The target was darcynin, from Micromonosporaceae: MSDFEPAVTAFILLKTNRAWLELSVPERVAAFRESVLPAIEDKAKDVRWRYYDTEFYTARVTDIWVWEARDHDAFQLVIEALRETPFWDHYFEVVEILVGVENGYAKHYGADLPMTVNA

The starting binder was a 124-residue nanobody: QVQLVESGGGLVQTGDSLRLSCAASGRTLILDVMGWFRQAPGKERELVAAIELRGGITYYADFAKGRFTISRDNAKNMLYLRMSSLKPEDTAVYYCAAAVPIPRVNPLKNYLYWGQGTQVTVSS

Predicted complex (target, then binder):
Amino acid sequence: MSDFEPAVTAFILLKTNRAWLELSVPERVAAFRESVLPAIEDKAKDVRWRYYDTEFYTARVTDIWVWEARDHDAFQLVIEALRETPFWDHYFEVVEILVGVENGYAKHYGADLPMTVNA
Amino acid sequence: QVQLVESGGGLVQTGDSLRLSCAASGRTLILDVMGWFRQAPGKERELVAAIELRGGITYYADFAKGRFTISRDNAKNMLYLRMSSLKPEDTAVYYCAAAVPIPRVNPLKNYLYWGQGTQVTVSS
Repeated sequence: MSDFEPAVTAFILLKTNRAWLELSVPERVAAFRESVLPAIEDKAKDVRWRYYDTEFYTARVTDIWVWEARDHDAFQLVIEALRETPFWDHYFEVVEILVGVENGYAKHYGADLPMTVNA
Repeated sequence: QVQLVESGGGLVQTGDSLRLSCAASGRTLILDVMGWFRQAPGKERELVAAIELRGGITYYADFAKGRFTISRDNAKNMLYLRMSSLKPEDTAVYYCAAAVPIPRVNPLKNYLYWGQGTQVTVSS
């Protein structure tokens, strides 16, 4: 599976709603397949995601949905598409969206570092 | 979407080894887990082995432990199943499958993408 260096990483802080909890596992899979995947289909080569269960570690949120996008346009389109799905404010409350650039400090100041890999 | 195409099946003798291959193409960056399943005539499809694409942790069904090895080649987008010490009981159609991360859904038990299958027949 090929990789890409993301331009944008988004941490979507979520709180699970009753509507999601009341679905069986097969229903959750179907809901994801029928809403999220089609919504991002044109940008799926430019994005990837993971999620983390946080309910055992923090009271503020139940999940963090982490999205990495190849560029800012892909990120914007993914967010616009996700807002049109039941995942946005029906299955999950969107508590906060935190957005960042991986290693922004190092990329800004590290151009002069002797980081060569030649022997 | 994601397309999965299996190859490497065939007719072999008891005790032989065989390597199955699965080529993954399309939007493979969204995949979290890949696995091999098999289905013998009259039986339900069952997990053979799975691998987490991040970190490489592997899982095996009891019948596969010690005989089968799942592996992947990230550069080639390939998943492999090396099967050794094959028995007639291993005769089945073998399927490649892949899962994506979904909140509160175990990706090791819930696969979204499936290949067409490749037949493995082990004769006495």

Residues are numbered sequentially along each chain, not by an antibody scheme. All structures and outcomes came from computational prediction, and none was measured.

The site spanned target helices carrying Trp20, Val29 and Phe32 and strands carrying Trp49, Arg50, Tyr51 and Phe92. The nanobody's third binding loop, CDR3, covered this largely hydrophobic surface with residues 100 to 105. CDR1 lay against the target's N-terminus, Glu41 and Trp49, while CDR2 approached target Arg50.

## Design 1

Pro101→Glu/Ile102→Gln/Pro103→Ile ranked far below the starting nanobody, which remained the running best. In the original CDR3, Pro101 made a backbone hydrogen bond to target Trp49, Ile102 rested against target Trp20, Val29 and Phe32, and Pro103 met target Tyr51 and Phe92. The variant could not be placed reliably. Polar side chains probably suited this surface poorly, and removing the prolines may have loosened the loop.

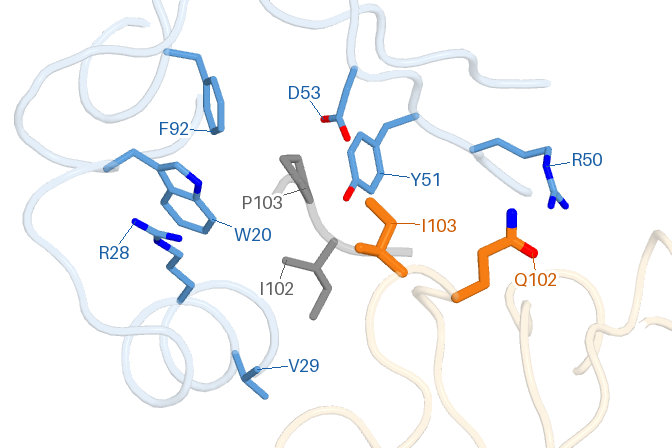
Pro103→Ile and Ile102→Gln are overlaid on the earlier pose near target Trp20, Val29 and Tyr51, with old side chains gray, new ones orange and target residues blue. Here and below, any dashes link polar atoms that lie close in one sampled model; the discussion ignores those that don't recur across predictions.

## Design 2

Predicted binding was weaker with Thr28→Ile/Arg54→Asn/Tyr113→Ser. Binder Thr28 and Tyr113 had only grazed target Ser2 and Leu37, respectively, while Arg54 in CDR2 lay against the similarly charged target Arg50. Removing that repulsion might have been expected to help, but the model gave no dependable pose, and the old contacts did not explain the decline.

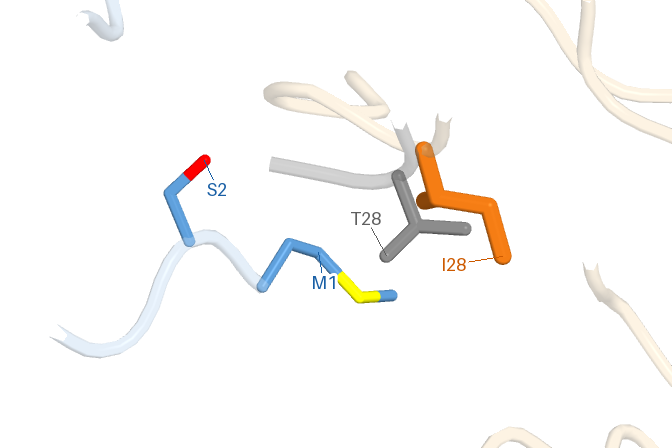
Thr28→Ile is shown beside target Met1 and Ser2.

## Design 3

Thr28→Tyr/Arg104→Lys/Tyr111→Val made a much poorer predicted binder. Arg104 in CDR3 had formed a salt bridge with target Glu55 and a hydrogen bond to target Thr16, whereas the other two positions had little contact. Lysine keeps the charge but lacks arginine's flat, branched hydrogen-bonding group. That may have mattered, although with three substitutions and no reliable pose the cause stayed open.

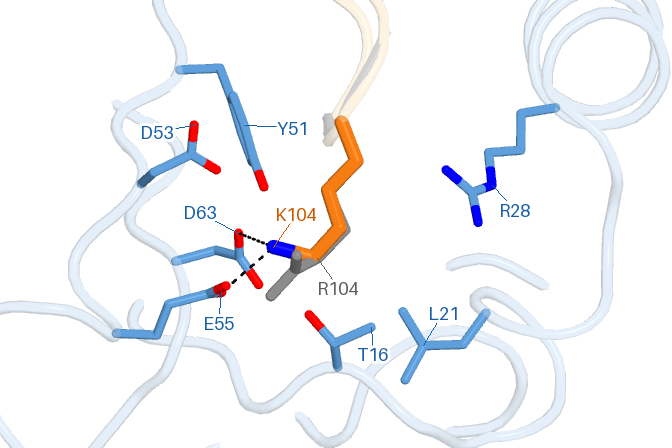
Arg104→Lys appears among target Thr16, Leu21, Arg28 and Glu55.

## Design 4

With Leu29→Gly/Pro101→Phe, the design ranked far lower. Leu29 in CDR1 had leaned on target Ser2, Asp3 and Phe4, and Pro101 on target Trp49. No convincing complex emerged for the variant. Glycine offers no side chain for packing, and phenylalanine replaces a compact, backbone-restraining ring with a bulky one, so either could have unsettled the fit.

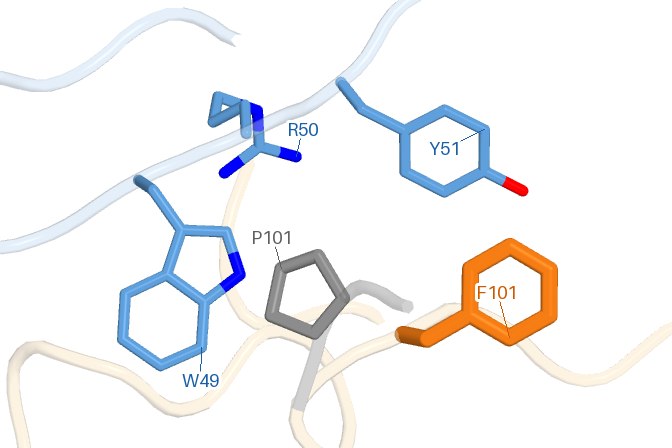
Pro101→Phe is superimposed on the earlier pose beside target Trp49, Arg50 and Tyr51.

## Design 5

Leu29→Ser/Arg104→His ranked higher and became the running best. Binder Ser29 kept the contact with target Phe4 and added a hydrogen bond to the backbone of target Val47. His104 exchanged arginine's contacts, including the salt bridge, for hydrogen bonds to target Trp20 and Asp63. Next door, binder Pro103 lost its backbone hydrogen bond to target Trp20 but reached target Phe87. Compact polar side chains appeared to suit both sites, though their contributions could not be separated.

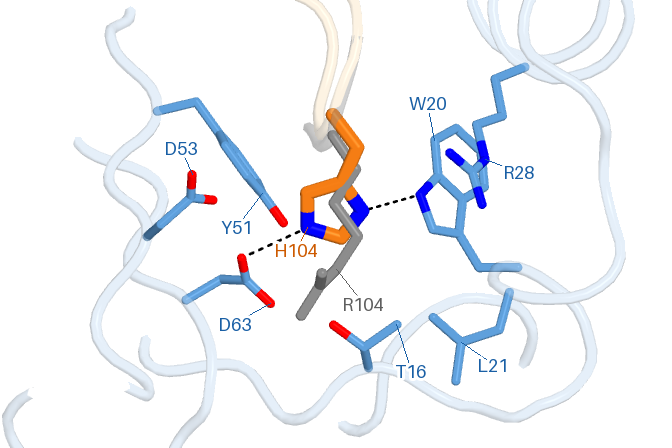
Arg104→His is shown with target Thr16, Trp20 and Asp63.

## Design 6

Predicted binding became much weaker after Arg54→Gln/Pro103→Phe/Val105→Trp. In the running best, Pro103 nestled in an aromatic pocket formed by target Trp20, Phe32, Tyr51, Phe87 and Phe92, and Val105 lay along the target helix at Val25, Arg28 and Val29. The variant's placement was uncertain. Large rings plausibly overfilled spaces that suited small hydrophobic residues.

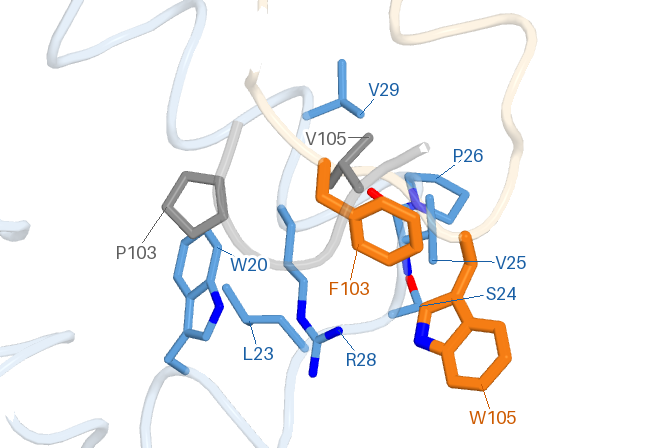
Pro103→Phe and Val105→Trp are laid onto the earlier pose near target Trp20, Val25, Arg28 and Val29.

## Design 7

Ile30→Leu/His104→Phe fell far below the running best. Leu30 in CDR1 still met target Trp49 and also reached Arg48. Phe104 lay against target Thr16, Trp20, Leu21, Arg28 and Tyr51, but its ring could not reproduce histidine's hydrogen bonds to Trp20 and Asp63. Binder Arg54 also lost a salt bridge to target Glu68. Broader packing apparently did not make up for the missing polar interactions.

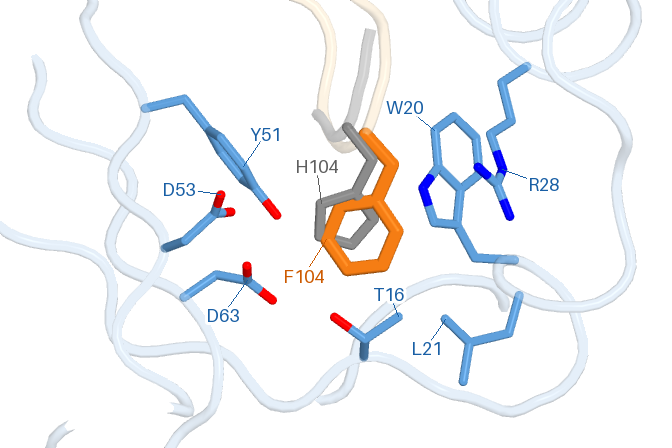
His104→Phe is drawn among target Trp20, Leu21, Tyr51 and Asp63.

## Design 8

Ile102→Leu/Pro103→Val/Tyr113→Leu was a far poorer predicted binder. Ile102 had touched target Val29 and Phe32, Pro103 had occupied the aromatic pocket, and Tyr113 had just brushed target Leu37. The new contacts could not be assigned with confidence. Since every replacement was hydrophobic, the result suggested that shape and loop geometry mattered as well as nonpolar character.

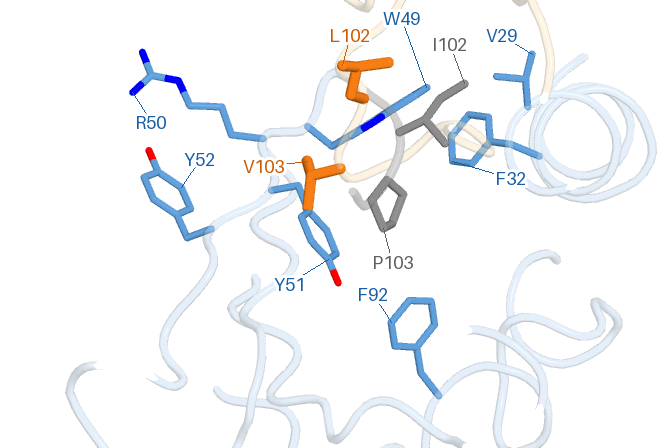
Pro103→Val and Ile102→Leu are overlaid on the earlier pose by target Val29, Phe32, Tyr51 and Phe92.

## Design 9

Predicted binding was stronger with Asp32→Asn/Arg54→Asp/Gly55→Ser, and all three substitutions were carried forward. Binder Arg54 had paired with target Glu68 but sat close to the positive target Arg48 and Arg50. Asp54 instead formed a salt bridge with Arg50. Binder Asn32 only skimmed that arginine, and Ser55 made no consistent contact.

Target Arg50 also gained a backbone hydrogen bond from binder Leu31 and packing from Pro101, while binder Leu112 settled against target Val29. Turning repulsion into attraction was the likeliest explanation, though the charge reversal was never tested alone.

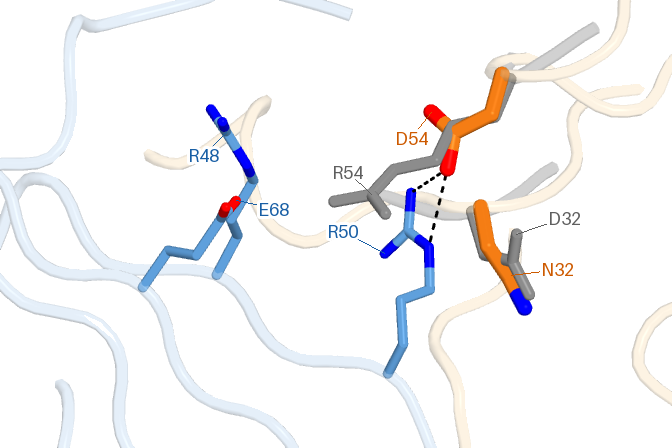
Arg54→Asp and Asp32→Asn are shown with target Arg48, Arg50 and Glu68.

## Design 10

Pro101→Glu/His104→Gln ranked much lower than the new running best. Glu101 hydrogen-bonded to the backbone of target Tyr51 but gave up proline's contacts with target Trp49 and Arg50. Gln104 scarcely reached target Asp53 and kept none of histidine's hydrogen bonds, so polarity alone seemed insufficient there. Binder Pro103 also lost touch with target Phe32 and Phe87, suggesting a shift in the loop.

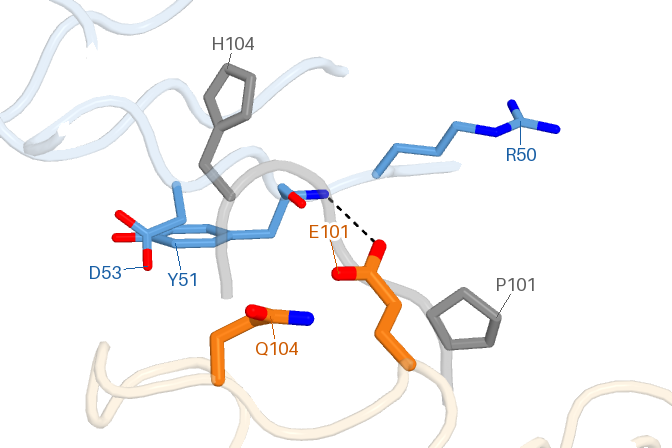
His104→Gln and Pro101→Glu appear near target Arg50, Tyr51 and Asp53, with the old binder laid onto the new pose.

## Design 11

The CDR1 substitutions Ile30→Tyr/Leu31→Tyr/Asn32→Met weakened predicted binding sharply. Tyr30 kept the contact with target Trp49 and added Arg48. Tyr31, however, lost the backbone hydrogen bond to target Arg50 and merely grazed target Met1, and Met32 found no steady partner. The larger side chains may have moved the loop's backbone away from the target strand.

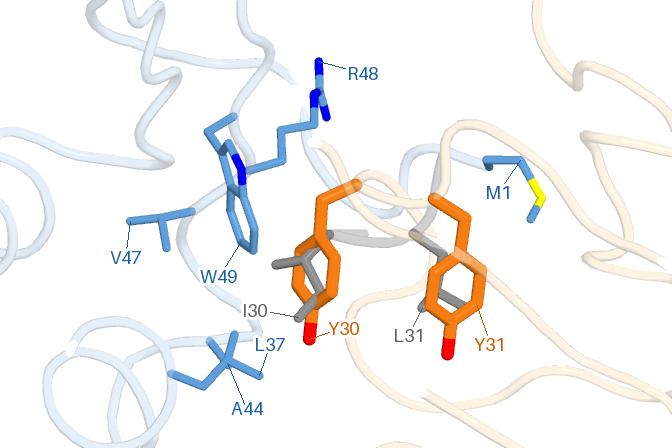
Ile30→Tyr and Leu31→Tyr are drawn with target Met1, Arg48 and Trp49.

## Design 12

Leu53→Thr/His104→Gly ranked lower. In CDR2, Thr53 lost leucine's packing against target Met1 and only brushed Arg50. Gly104, with no side chain, forfeited the hydrogen bonds to target Trp20 and Asp63, and binder Ser29 lost its bond to target Val47. New hydrogen bonds from binder Gln1 and Tyr113 to target Glu41 apparently fell short of compensating.

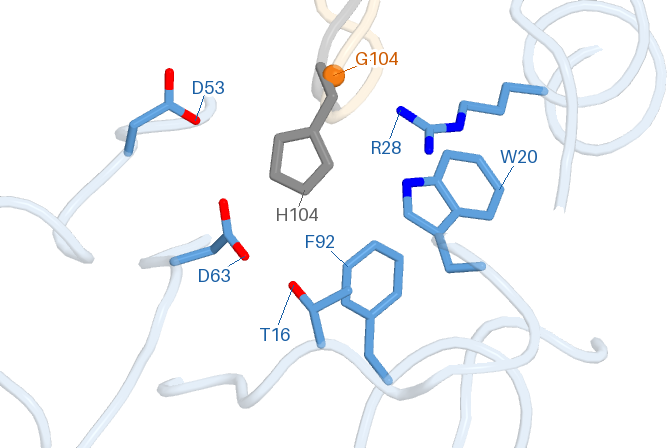
His104→Gly is shown amid target Thr16, Trp20, Arg28 and Asp63.

## Design 13

Thr28→Ser/Pro103→Met yielded a much poorer predicted binder. In the running best, Thr28 rested on target Met1 and Pro103 sat in the aromatic pocket. The variant had no trustworthy pose. Methionine often packs well against aromatic rings, but its long, flexible chain probably could not stand in for proline's compact shape and backbone restraint.

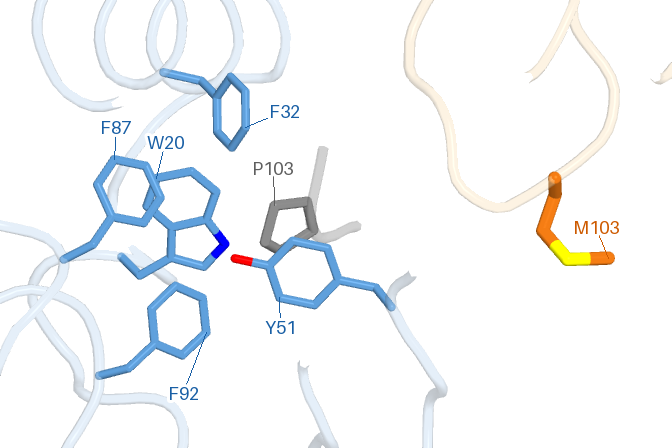
Pro103→Met is superimposed on the earlier pose among target Trp20, Phe32, Tyr51, Phe87 and Phe92.

## Design 14

With Thr28→Leu/Pro103→Leu/His104→Trp, predicted binding was far weaker. The old residues had engaged the target's Met1, its aromatic pocket and its Trp20 and Asp63, respectively, and the model could not settle on a new arrangement. Enlarging neighboring CDR3 residues may have crowded the site, even though tryptophan can still donate a hydrogen bond.

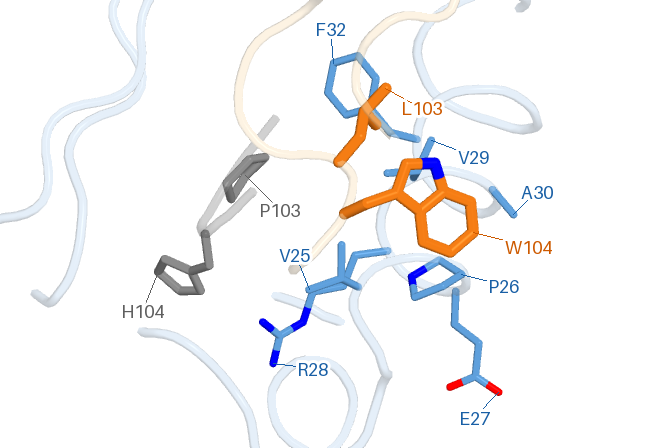
Pro103→Leu and His104→Trp are laid onto the earlier pose beside target Val25, Arg28, Val29 and Phe32.

## Design 15

Asp54→Gln/Pro103→Ile ranked far beneath the running best. Neutral glutamine could not keep the salt bridge from Asp54 to target Arg50, and isoleucine put a branched side chain where proline had fitted the aromatic pocket. Either loss could have contributed, and the predicted complex was too uncertain to distinguish them.

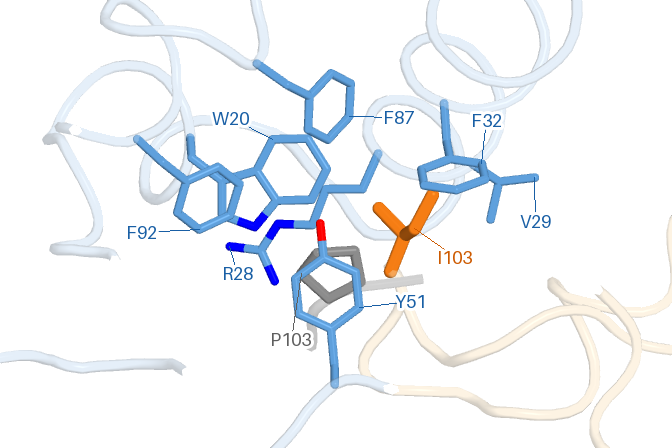
Pro103→Ile is overlaid on the earlier pose near target Trp20, Phe32, Tyr51 and Phe87.

## Design 16

Thr28→Ile/Ile102→Leu made predicted binding much weaker. Ile28 no longer met target Met1, and Leu102 kept target Val29 and Phe32 but lost Trp20. Binder Pro103 also parted from target Phe32 and Phe87. Leucine differs from isoleucine only in where it branches, so this stretch of CDR3 seemed sensitive to fine shape, although the CDR1 substitution may have shared responsibility.

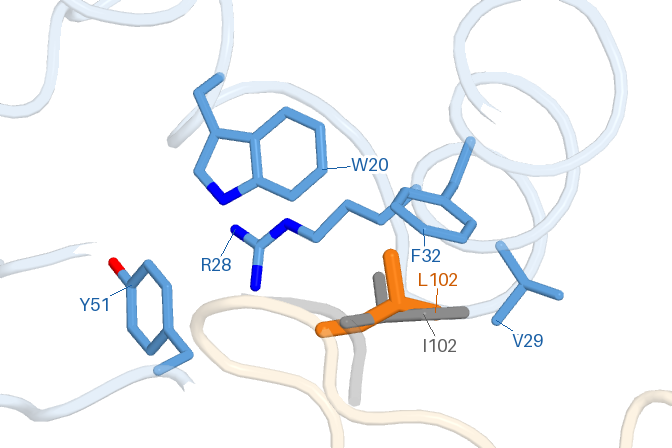
Ile102→Leu appears with target Trp20, Val29 and Phe32.

## Design 17

Pro103→Gln/Val105→Pro/Leu112→His was a far poorer predicted binder. Pro103 had filled the aromatic pocket, Val105 had touched target Arg28 and Val29, and Leu112 had met target Val29 while making a backbone hydrogen bond to Arg33. No reliable pose was found. Polar groups on these nonpolar surfaces, or a proline moved along the loop, could each have disrupted the fit.

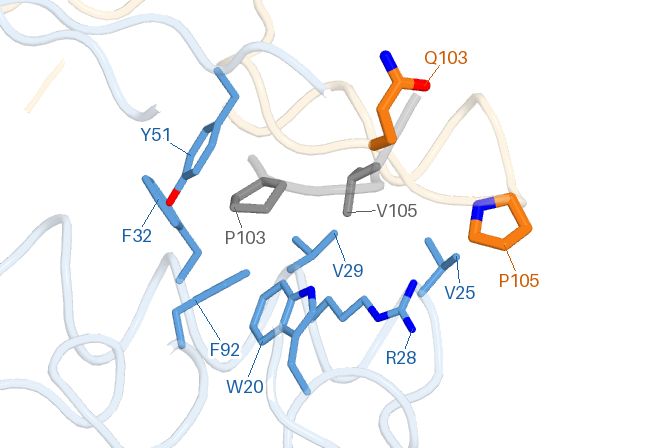
Pro103→Gln and Val105→Pro are superimposed on the earlier pose by target Trp20, Arg28, Val29 and Tyr51.

## Design 18

Leu31→Arg/Tyr113→Thr ranked much lower. Arg31 lost the backbone hydrogen bond to target Arg50 and hardly touched target Met1, while Thr113 lost a marginal contact with target Leu37. Binder Pro103 again separated from target Phe32 and Phe87. A long, positive side chain near Arg50 may have disturbed the pose, but the contacts did not establish this.

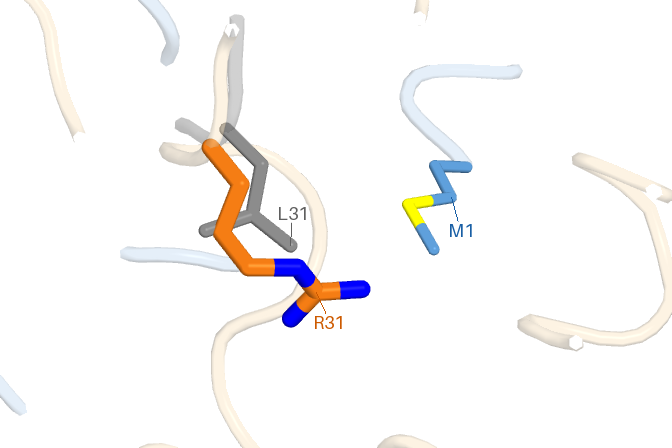
Leu31→Arg is shown beside target Met1.

## The resulting nanobody

Design 9 was the best overall: QVQLVESGGGLVQTGDSLRLSCAASGRTSILNVMGWFRQAPGKERELVAAIELDSGITYYADFAKGRFTISRDNAKNMLYLRMSSLKPEDTAVYYCAAAVPIPHVNPLKNYLYWGQGTQVTVSS

It carried Leu29→Ser/Asp32→Asn/Arg54→Asp/Gly55→Ser/Arg104→His and ranked far above the start, with an interface predicted at moderate confidence.

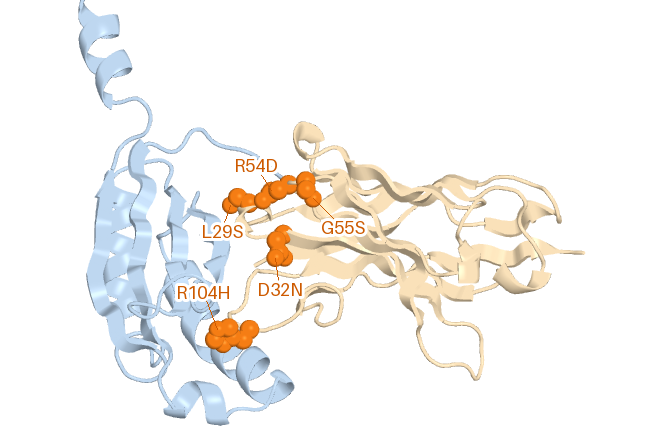
The whole final complex is shown with the target pale blue, the binder pale orange and the side chains that differ from the start as orange spheres.

Every design changed several residues, so preferences at single positions remained inferences. The predictions favored a compact, hydrophobic CDR3, with Val100 and Pro101 against target Trp49, Ile102 and Val105 against the helix bearing target Val29, and Pro103 in the aromatic pocket. At binder position 104 they favored histidine, which hydrogen-bonded to target Trp20 and Asp63.

Around that core, they favored a binder that engaged the target strand from Val47 to Arg50: a small hydrogen-bonding side chain at 29, a hydrophobic one at 30, leucine at 31 with its backbone bond intact, and an acidic residue at 54 facing target Arg50. They disfavored designs that replaced Pro101 or Pro103, reshaped Ile102, enlarged residue 31 or 105, or removed the hydrogen bonds of His104, even when the replacement offered more packing.